# A minibinder against an NTPase from Bacillota

The starting design was a 67-residue minibinder, two helices joined by a long loop, set against an NTPase from Bacillota, or possibly one domain of it. All structures were predictions, and every effect on binding was computed from them rather than measured.

Target sequence: MKRRLLLTGPIGCGKSTLIVNALGGAVRDAGGFLTLRVIEDGRLAGFDLCSLDGKTRERFLSFGGAGTVRSERPFTETAPALLRQAQEKKFALMDEIGGFELLYPDFYEALTAFLFSGKPCVGVLKALPGAEELTRRVKLPPEYMDAARELRELLEDDPDTLLLETTGRYDANAEGALRHWVEEYAL

Starting design: QTFAEEIEALYRLYDEAIERAREEDNDDYDEYDYDYYGVPPSPAAILEARLQEAVYRLFIKYFFPPQ

Predicted structure:
Amino acid sequence: MKRRLLLTGPIGCGKSTLIVNALGGAVRDAGGFLTLRVIEDGRLAGFDLCSLDGKTRERFLSFGGAGTVRSERPFTETAPALLRQAQEKKFALMDEIGGFELLYPDFYEALTAFLFSGKPCVGVLKALPGAEELTRRVKLPPEYMDAARELRELLEDDPDTLLLETTGRYDANAEGALRHWVEEYAL
Amino acid sequence: QTFAEEIEALYRLYDEAIERAREEDNDDYDEYDYDYYGVPPSPAAILEARLQEAVYRLFIKYFFPPQ
């Protein structure tokens, strides 16, 4: 019964919906954040950082005619604050971690302080193939892939973290692990 | 209805459409370009993003309703 349960796997396989379904109403006792793809006019417009309570929603990556734009404030101010506030909650939900936000020291420090606080968490870790794709699409420096690999190794080596590969929403192993985690840490 | 029942209804609505879209999808397209320069994502990716948004809105409706 490891206190940190992180799902990883292919983009769009329904990891977020697995977690939301397992948590149900327990999410009221959670801190943390979600990230959402934004579709506008049949195009990927960007990604938003969302608080669980719906009170904060900030675009951190935008795609458009002026090219790709990264907004710093969501990960230099908002997400670090949400992680600090999560210390006062029963647990945190973090979906997804492991994107370009790892390049911001304020976020990386807040994330590692939270991860080593002993507070239970459940969430999604970006798979390394997804990090490679993000690097190409956003033209990230090599320091990003270094940080992504470092975070993955940190979590893989941590005795209190279960990093679980899943291939989709109907993965009974992932569903069972989530129910066990929720029963122990979220209820 | 309950949150669990509405979530299952969303999954049923979208899972079938997503599967059909994936069966029709052709790997000839360069998937990297549509996310990088604002080119439309695949039909399946659009449906998955819409499902994710719908789940989030339902989540807020049930657990964090506006006052």

The binder's second helix lay across the target's strands and reached a neighboring helix. Its Tyr56 rested on target Leu34, Leu36 and Cys50, while Phe59, Phe63 and Phe64 gathered around target Val27. On the first helix, Tyr11 and Asp15 met target Arg169, and the connecting loop reached target Glu133 and Arg137. Each candidate was compared with the parent sequence, the best design up to that point.

## 1. p.Tyr36Glu

The loop edit p.Tyr36Glu left the ranking about the same. Tyr36 had packed against target Val138 and made a backbone hydrogen bond to target Thr68, whereas glutamate found no lasting partner. Those contacts were apparently dispensable, or were offset by new packing elsewhere.

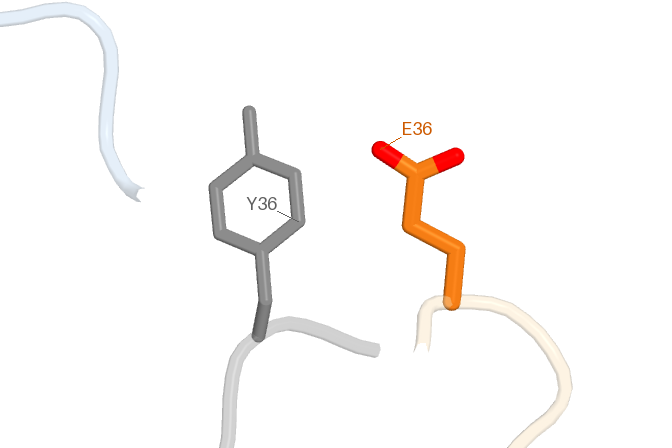
In p.Tyr36Glu, shown with the old binder overlaid on the new pose, the old side chain is gray and the new one orange, with no target residue (blue in close-ups) near enough to draw. These views use one predicted model apiece and draw its polar contacts as dashes; the description keeps to bonds found in a majority of the models.

## 2. p.Asp35Ser and p.Tyr36Trp

Together, p.Asp35Ser and p.Tyr36Trp had little predicted effect. Serine gave up the salt bridge to target Arg137, while the broad tryptophan ring spread over target Leu61, Phe63, Thr68 and Val138. The gain and loss in the loop may have cancelled.

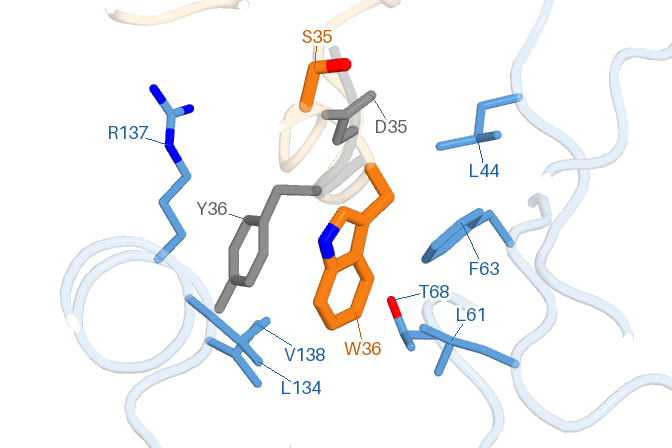
The edits p.Asp35Ser and p.Tyr36Trp are shown with target Leu61, Phe63, Thr68, Arg137 and Val138.

## 3. p.Tyr36Asp, p.Ile46Arg and p.Tyr56Phe

With p.Tyr36Asp, p.Ile46Arg and p.Tyr56Phe, the candidate ranked lower. The edits put charges into the loop and second helix and removed the hydroxyl of Tyr56. The complex could not be modelled reliably, so contacts offered no explanation, and the parent sequence stayed.

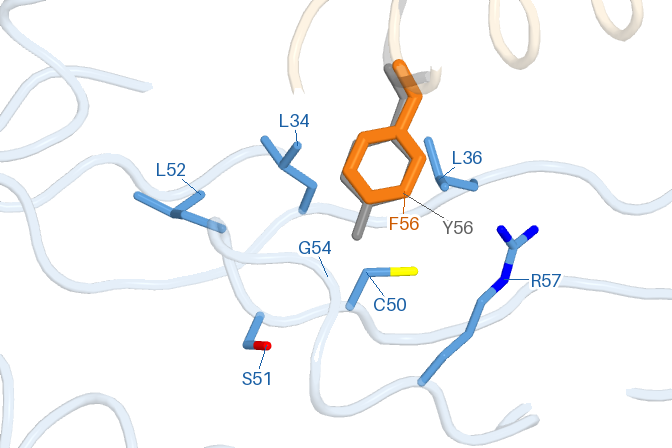
The edit p.Tyr56Phe is shown with target Leu34, Leu36, Cys50 and Ser51.

## 4. p.Asp15Glu and p.Tyr37Phe

After p.Asp15Glu and p.Tyr37Phe, computed binding was essentially unchanged. The longer acid on the first helix kept the salt bridge to target Arg169 but lost its contacts with target Tyr170. In the loop, Phe37 settled against target Leu134, Arg137 and Val138, where tyrosine had only grazed target Lys139.

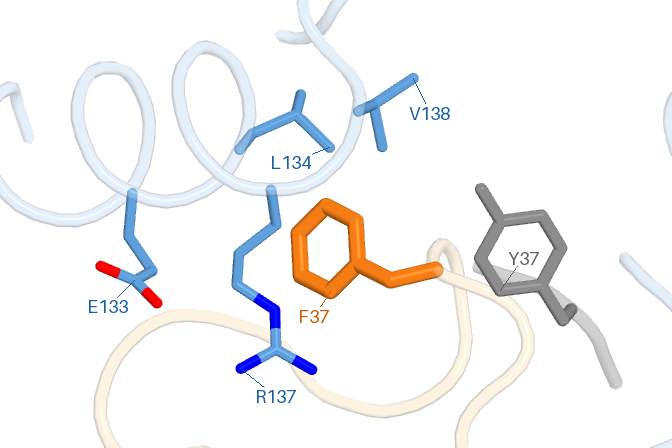
The edit p.Tyr37Phe is shown with target Leu134, Arg137 and Val138, the old binder overlaid on the new pose.

## 5. p.Phe59Met

The edit p.Phe59Met sent computed binding up sharply. On the second helix, phenylalanine had packed against target Val27 and Leu52; methionine kept both and added target Val20. A flexible nonpolar chain probably fitted this aliphatic patch better than a rigid ring.

Farther away, Ile7 gained packing on target Asn21 and Glu48 formed a salt bridge with target Arg169, although Tyr62 lost a backbone hydrogen bond to target Arg28. This candidate became the parent sequence.

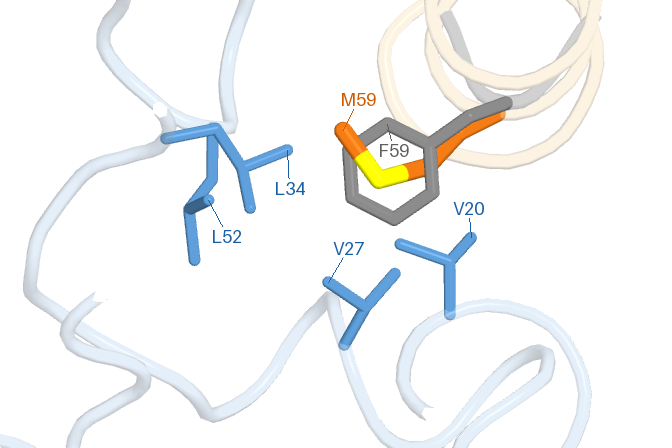
The edit p.Phe59Met is shown with target Val20, Val27, Leu34 and Leu52.

## 6. p.Asp33Glu, p.Ile60Phe and p.Phe64Val

Combining p.Asp33Glu, p.Ile60Phe and p.Phe64Val had a strongly negative predicted effect. Near the binder's end, Phe64 had covered target Val27, Arg28, Leu52 and Asp53, but valine reached only Asp53. Phe60 moved onto target Leu34 and Leu52, Glu33 held no contact, and the binder shifted. Lost aromatic coverage and added bulk at position 60 were both plausible causes, and the candidate was dropped.

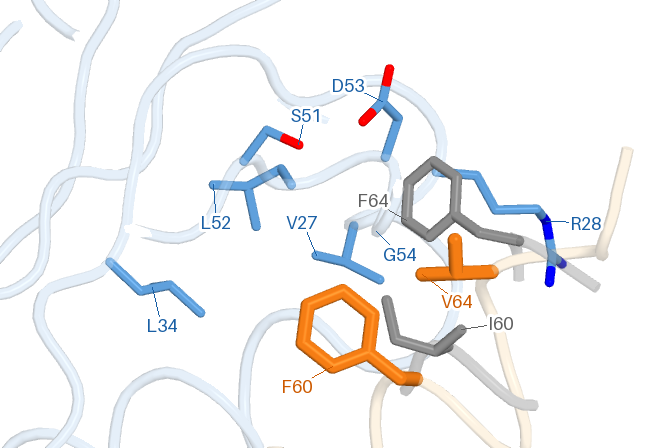
The edits p.Ile60Phe and p.Phe64Val are shown with target Val27, Arg28, Leu34, Leu52 and Asp53.

## 7. p.Phe3Val, p.Glu31Gln and p.Glu48Tyr

The candidate carrying p.Phe3Val, p.Glu31Gln and p.Glu48Tyr ranked lower. Valine lost the first helix's contact with target Gly24, and Gln31 had no stable partner. On the second helix, Tyr48 lay against target Gly12 and Gly14 but could not replace the salt bridge to target Arg169. The pose moved, leaving the cause uncertain, and the edits were discarded.

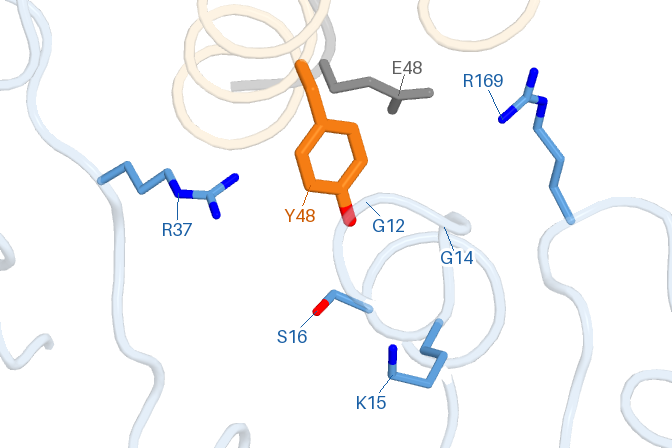
The edit p.Glu48Tyr is shown with target Gly12, Gly14 and Arg169.

## 8. p.Pro41Ile and p.Tyr56Phe

The pair p.Pro41Ile and p.Tyr56Phe ranked level with the parent sequence. In the loop, Ile41 touched target Leu44 but no longer target Arg43. Phe56 lost the hydrogen bond to the backbone of target Ser51 yet still covered target Leu34, Leu36 and Cys50, suggesting that the ring mattered more than its hydroxyl.

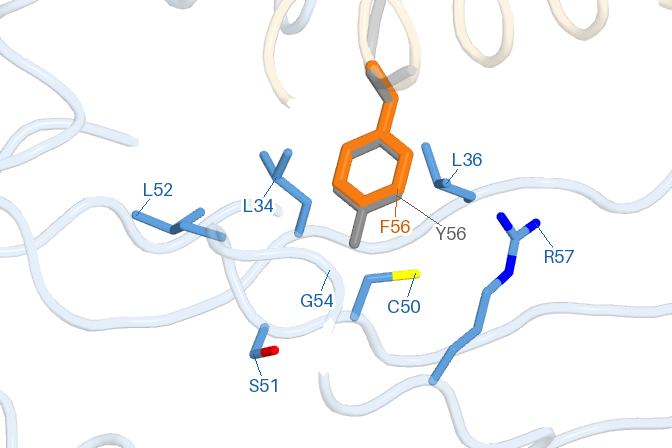
The edit p.Tyr56Phe is shown with target Leu34, Leu36, Cys50 and Ser51.

## 9. p.Ile46Lys and p.Ala49Val

With p.Ile46Lys and p.Ala49Val on the second helix, computed binding held steady. Lysine kept target Gly42 but lost target Ile39, while valine met target Arg37 and Ile39 just as alanine had. This edge seemed to tolerate both charge and some extra volume.

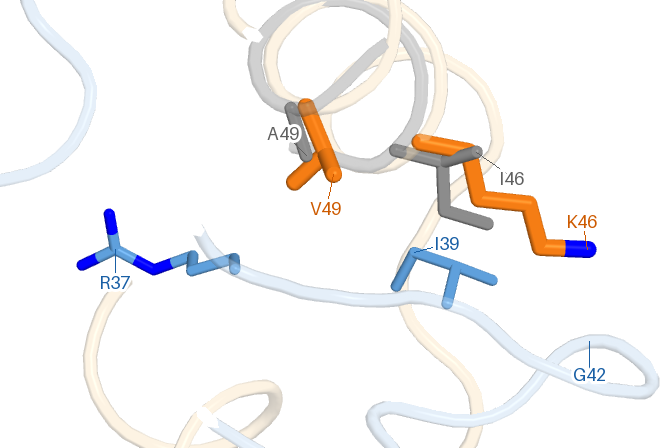
The edits p.Ile46Lys and p.Ala49Val are shown with target Arg37, Ile39 and Gly42.

## 10. p.Asp33Ile, p.Glu48Lys and p.Val55Leu

For p.Asp33Ile, p.Glu48Lys and p.Val55Leu, the predicted effect was negative. Ile33 stayed clear of the target, and Leu55 retained valine's contacts with target Thr17 and Val20. Lys48 traded the salt bridge to target Arg169 for a hydrogen bond to the backbone of target Gly12. Charge reversal was a likely cause, though not an isolated one, and the parent sequence stood.

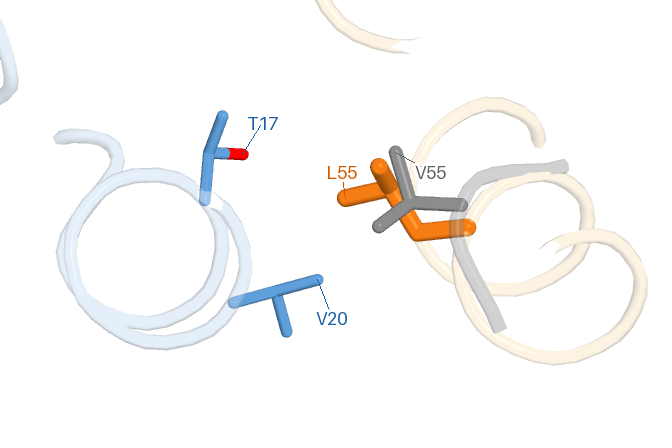
The edit p.Val55Leu is shown with target Thr17 and Val20.

## 11. p.Tyr34Asn and p.Asp35Met

The loop edits p.Tyr34Asn and p.Asp35Met made no appreciable difference to the ranking. Asn34 merely brushed target Leu44, on which tyrosine had packed, and Met35 only skimmed target Phe47. Asp35 had already lost its steady contacts in this parent sequence, so little was probably at stake.

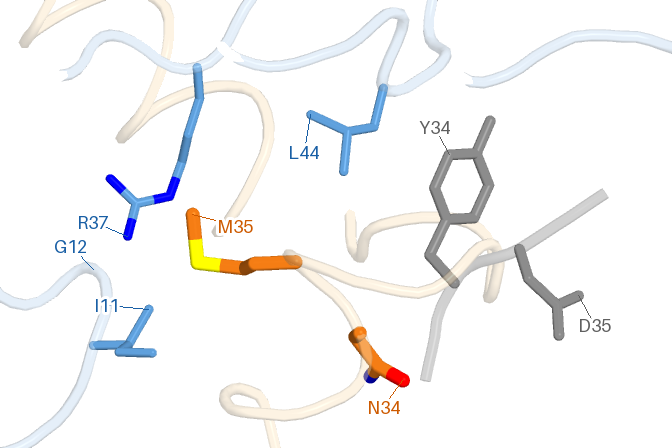
The edits p.Tyr34Asn and p.Asp35Met are shown with target Ile11, Gly12, Arg37 and Leu44, the old binder overlaid on the new pose.

## 12. p.Tyr11Met, p.Asp35Ser and p.Pro40Asn

With p.Tyr11Met, p.Asp35Ser and p.Pro40Asn, the candidate ranked higher. Tyr11 had hydrogen-bonded to the backbone of target Thr17 and leaned on target Arg169. Methionine instead packed among target Thr17, Asn21 and Tyr170, and nearby Ile7 gained target Val20.

Ser35 and Asn40 made little or no contact, which pointed to closer seating of the first helix. New loop packing also appeared, however, so no single edit could be credited. All three were carried forward.

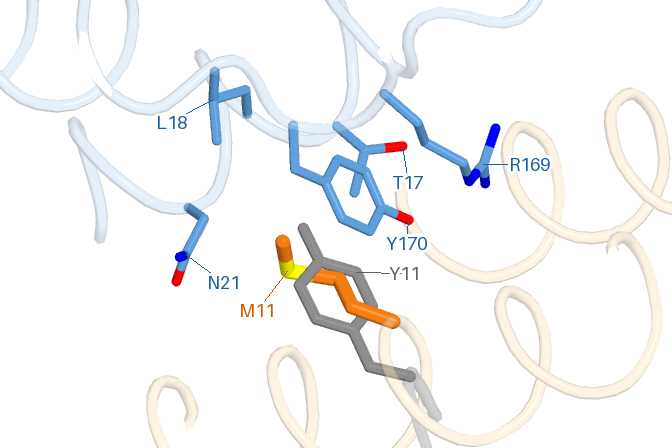
The edit p.Tyr11Met is shown with target Thr17, Asn21, Arg169 and Tyr170.

## 13. p.Glu8Arg, p.Tyr36Met and p.Gln52Gly

The net predicted effect of p.Glu8Arg, p.Tyr36Met and p.Gln52Gly was negligible. Position 8 remained unengaged. Met36 gained packing on target Ile11 and Arg37, perhaps compensating for the hydrogen bond to that arginine lost with Gln52 on the second helix.

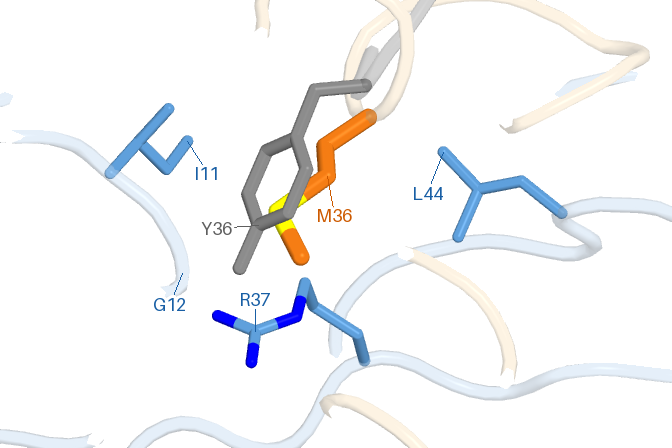
The edit p.Tyr36Met is shown with target Ile11, Arg37 and Leu44.

## 14. p.Tyr34Arg, p.Ala49Tyr and p.Tyr56Leu

After p.Tyr34Arg, p.Ala49Tyr and p.Tyr56Leu, computed binding went down. Arg34 found no partner, and Tyr49 met the same residues as alanine. Leu56 kept target Leu34 and Leu36 but lost both Cys50 and the hydrogen bond to Ser51. Since phenylalanine had been tolerated there, the missing ring was a reasonable suspect, as was bulk at position 49. None of the edits was kept.

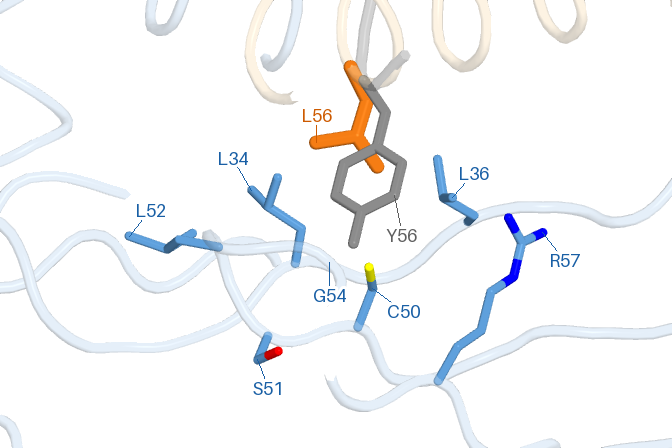
The edit p.Tyr56Leu is shown with target Leu34, Leu36, Cys50 and Ser51.

## 15. p.Tyr62His

On its own, p.Tyr62His left the ranking much as it was. Near the end of the second helix, His62 made a backbone hydrogen bond to target Arg28, which tyrosine had only grazed. The loop gained contacts while the first helix lost some, with no evident net benefit.

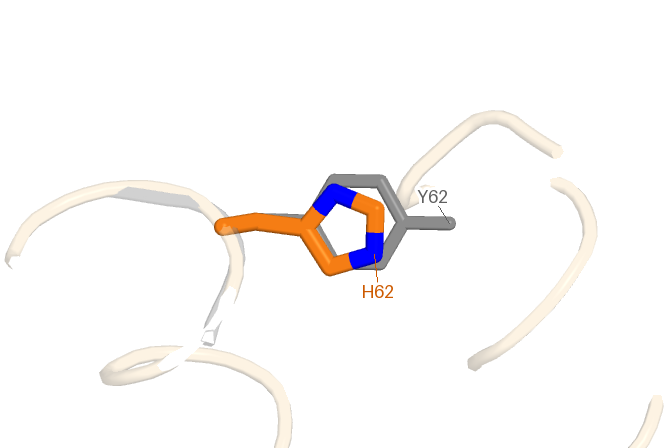
The edit p.Tyr62His is shown, with no target residue near enough to draw.

## 16. p.Tyr36Glu and p.Ile60Leu

The predicted effect of p.Tyr36Glu with p.Ile60Leu was positive. Tyr36 had by then only skimmed target Leu44. Glutamate packed on target Ile11 and Phe47, made backbone hydrogen bonds with target Arg37 and Glu133, and formed a salt bridge with target Lys126, despite the like charge of nearby target Glu96. Leu60 kept isoleucine's contacts with target Asp53 and Gly54.

Better anchoring of the loop was the likelier explanation, although the edits were not separated. Glu36 had gained nothing in the starting design, so its value probably depended on the surrounding sequence. This candidate became the parent sequence.

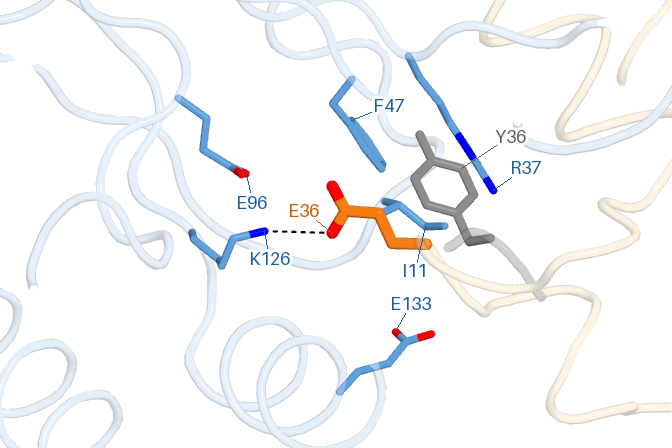
The edit p.Tyr36Glu is shown with target Ile11, Arg37, Phe47, Glu96, Lys126 and Glu133.

## 17. p.Leu51Val

The edit p.Leu51Val ranked lower. On the second helix, leucine had lightly touched target Thr17, Arg169 and Tyr170; valine reached only Thr17. Ile7 and Met11 also lost packing on target Val20 and Asn21, respectively. Leucine, being longer and more favorable in a helix, may have helped seat both helices, and it was retained.

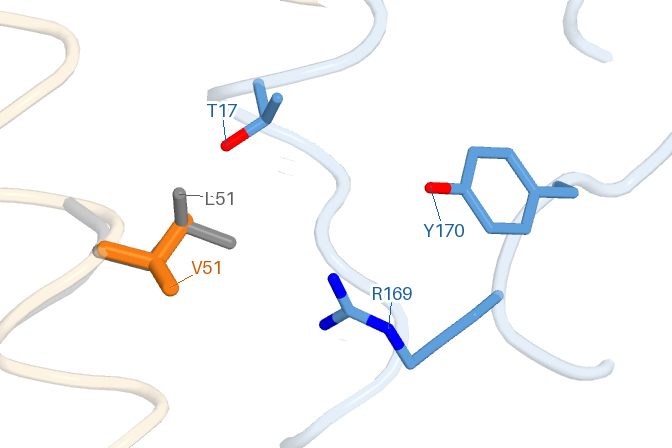
The edit p.Leu51Val is shown with target Thr17, Arg169 and Tyr170.

## The final design

Candidate 16 was the best overall, ranking far above the start with a confidently predicted interface. It carried p.Tyr11Met, p.Asp35Ser, p.Tyr36Glu, p.Pro40Asn, p.Phe59Met and p.Ile60Leu.

Final sequence: QTFAEEIEALMRLYDEAIERAREEDNDDYDEYDYSEYGVNPSPAAILEARLQEAVYRLMLKYFFPPQ

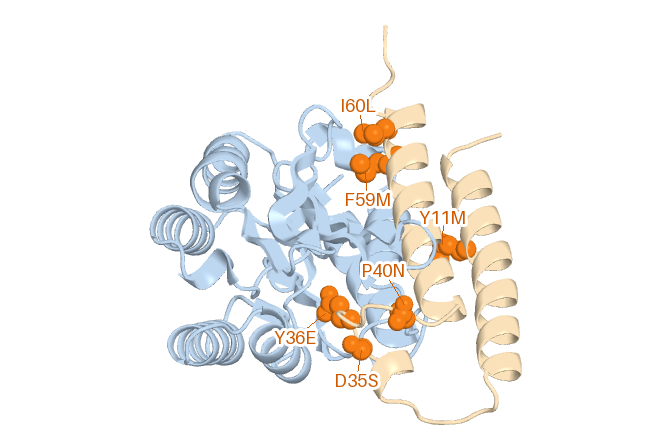
The final complex is shown with the target pale blue, the binder pale orange and the side chains that differ from the start as orange spheres.

## What the target wanted

The predictions favored a nonpolar face on the second helix. The clearest preference was methionine over phenylalanine at binder position 59, against target Val20, Val27 and Leu52. Leucine was also preferred to valine at 51. Grouped edits suggested keeping an aromatic ring at 56, over target Leu34, Leu36 and Cys50, and an aliphatic residue at 60. Phe63 and Phe64 covered target Val27 and Arg28, while on the first helix Met11 suited target Thr17, Asn21 and Tyr170.

Around this packing, the predictions favored acids at binder positions 15 and 48, facing target Arg169. In the final loop arrangement, Glu36 paired with target Lys126, and Tyr37 packed against target Phe47, Leu61 and Leu134.

The predictions argued against shortening Leu51 and, less certainly, against shrinking Phe64, removing the ring at 56 or the negative charge at 48, and placing bulky rings at 49 or 60.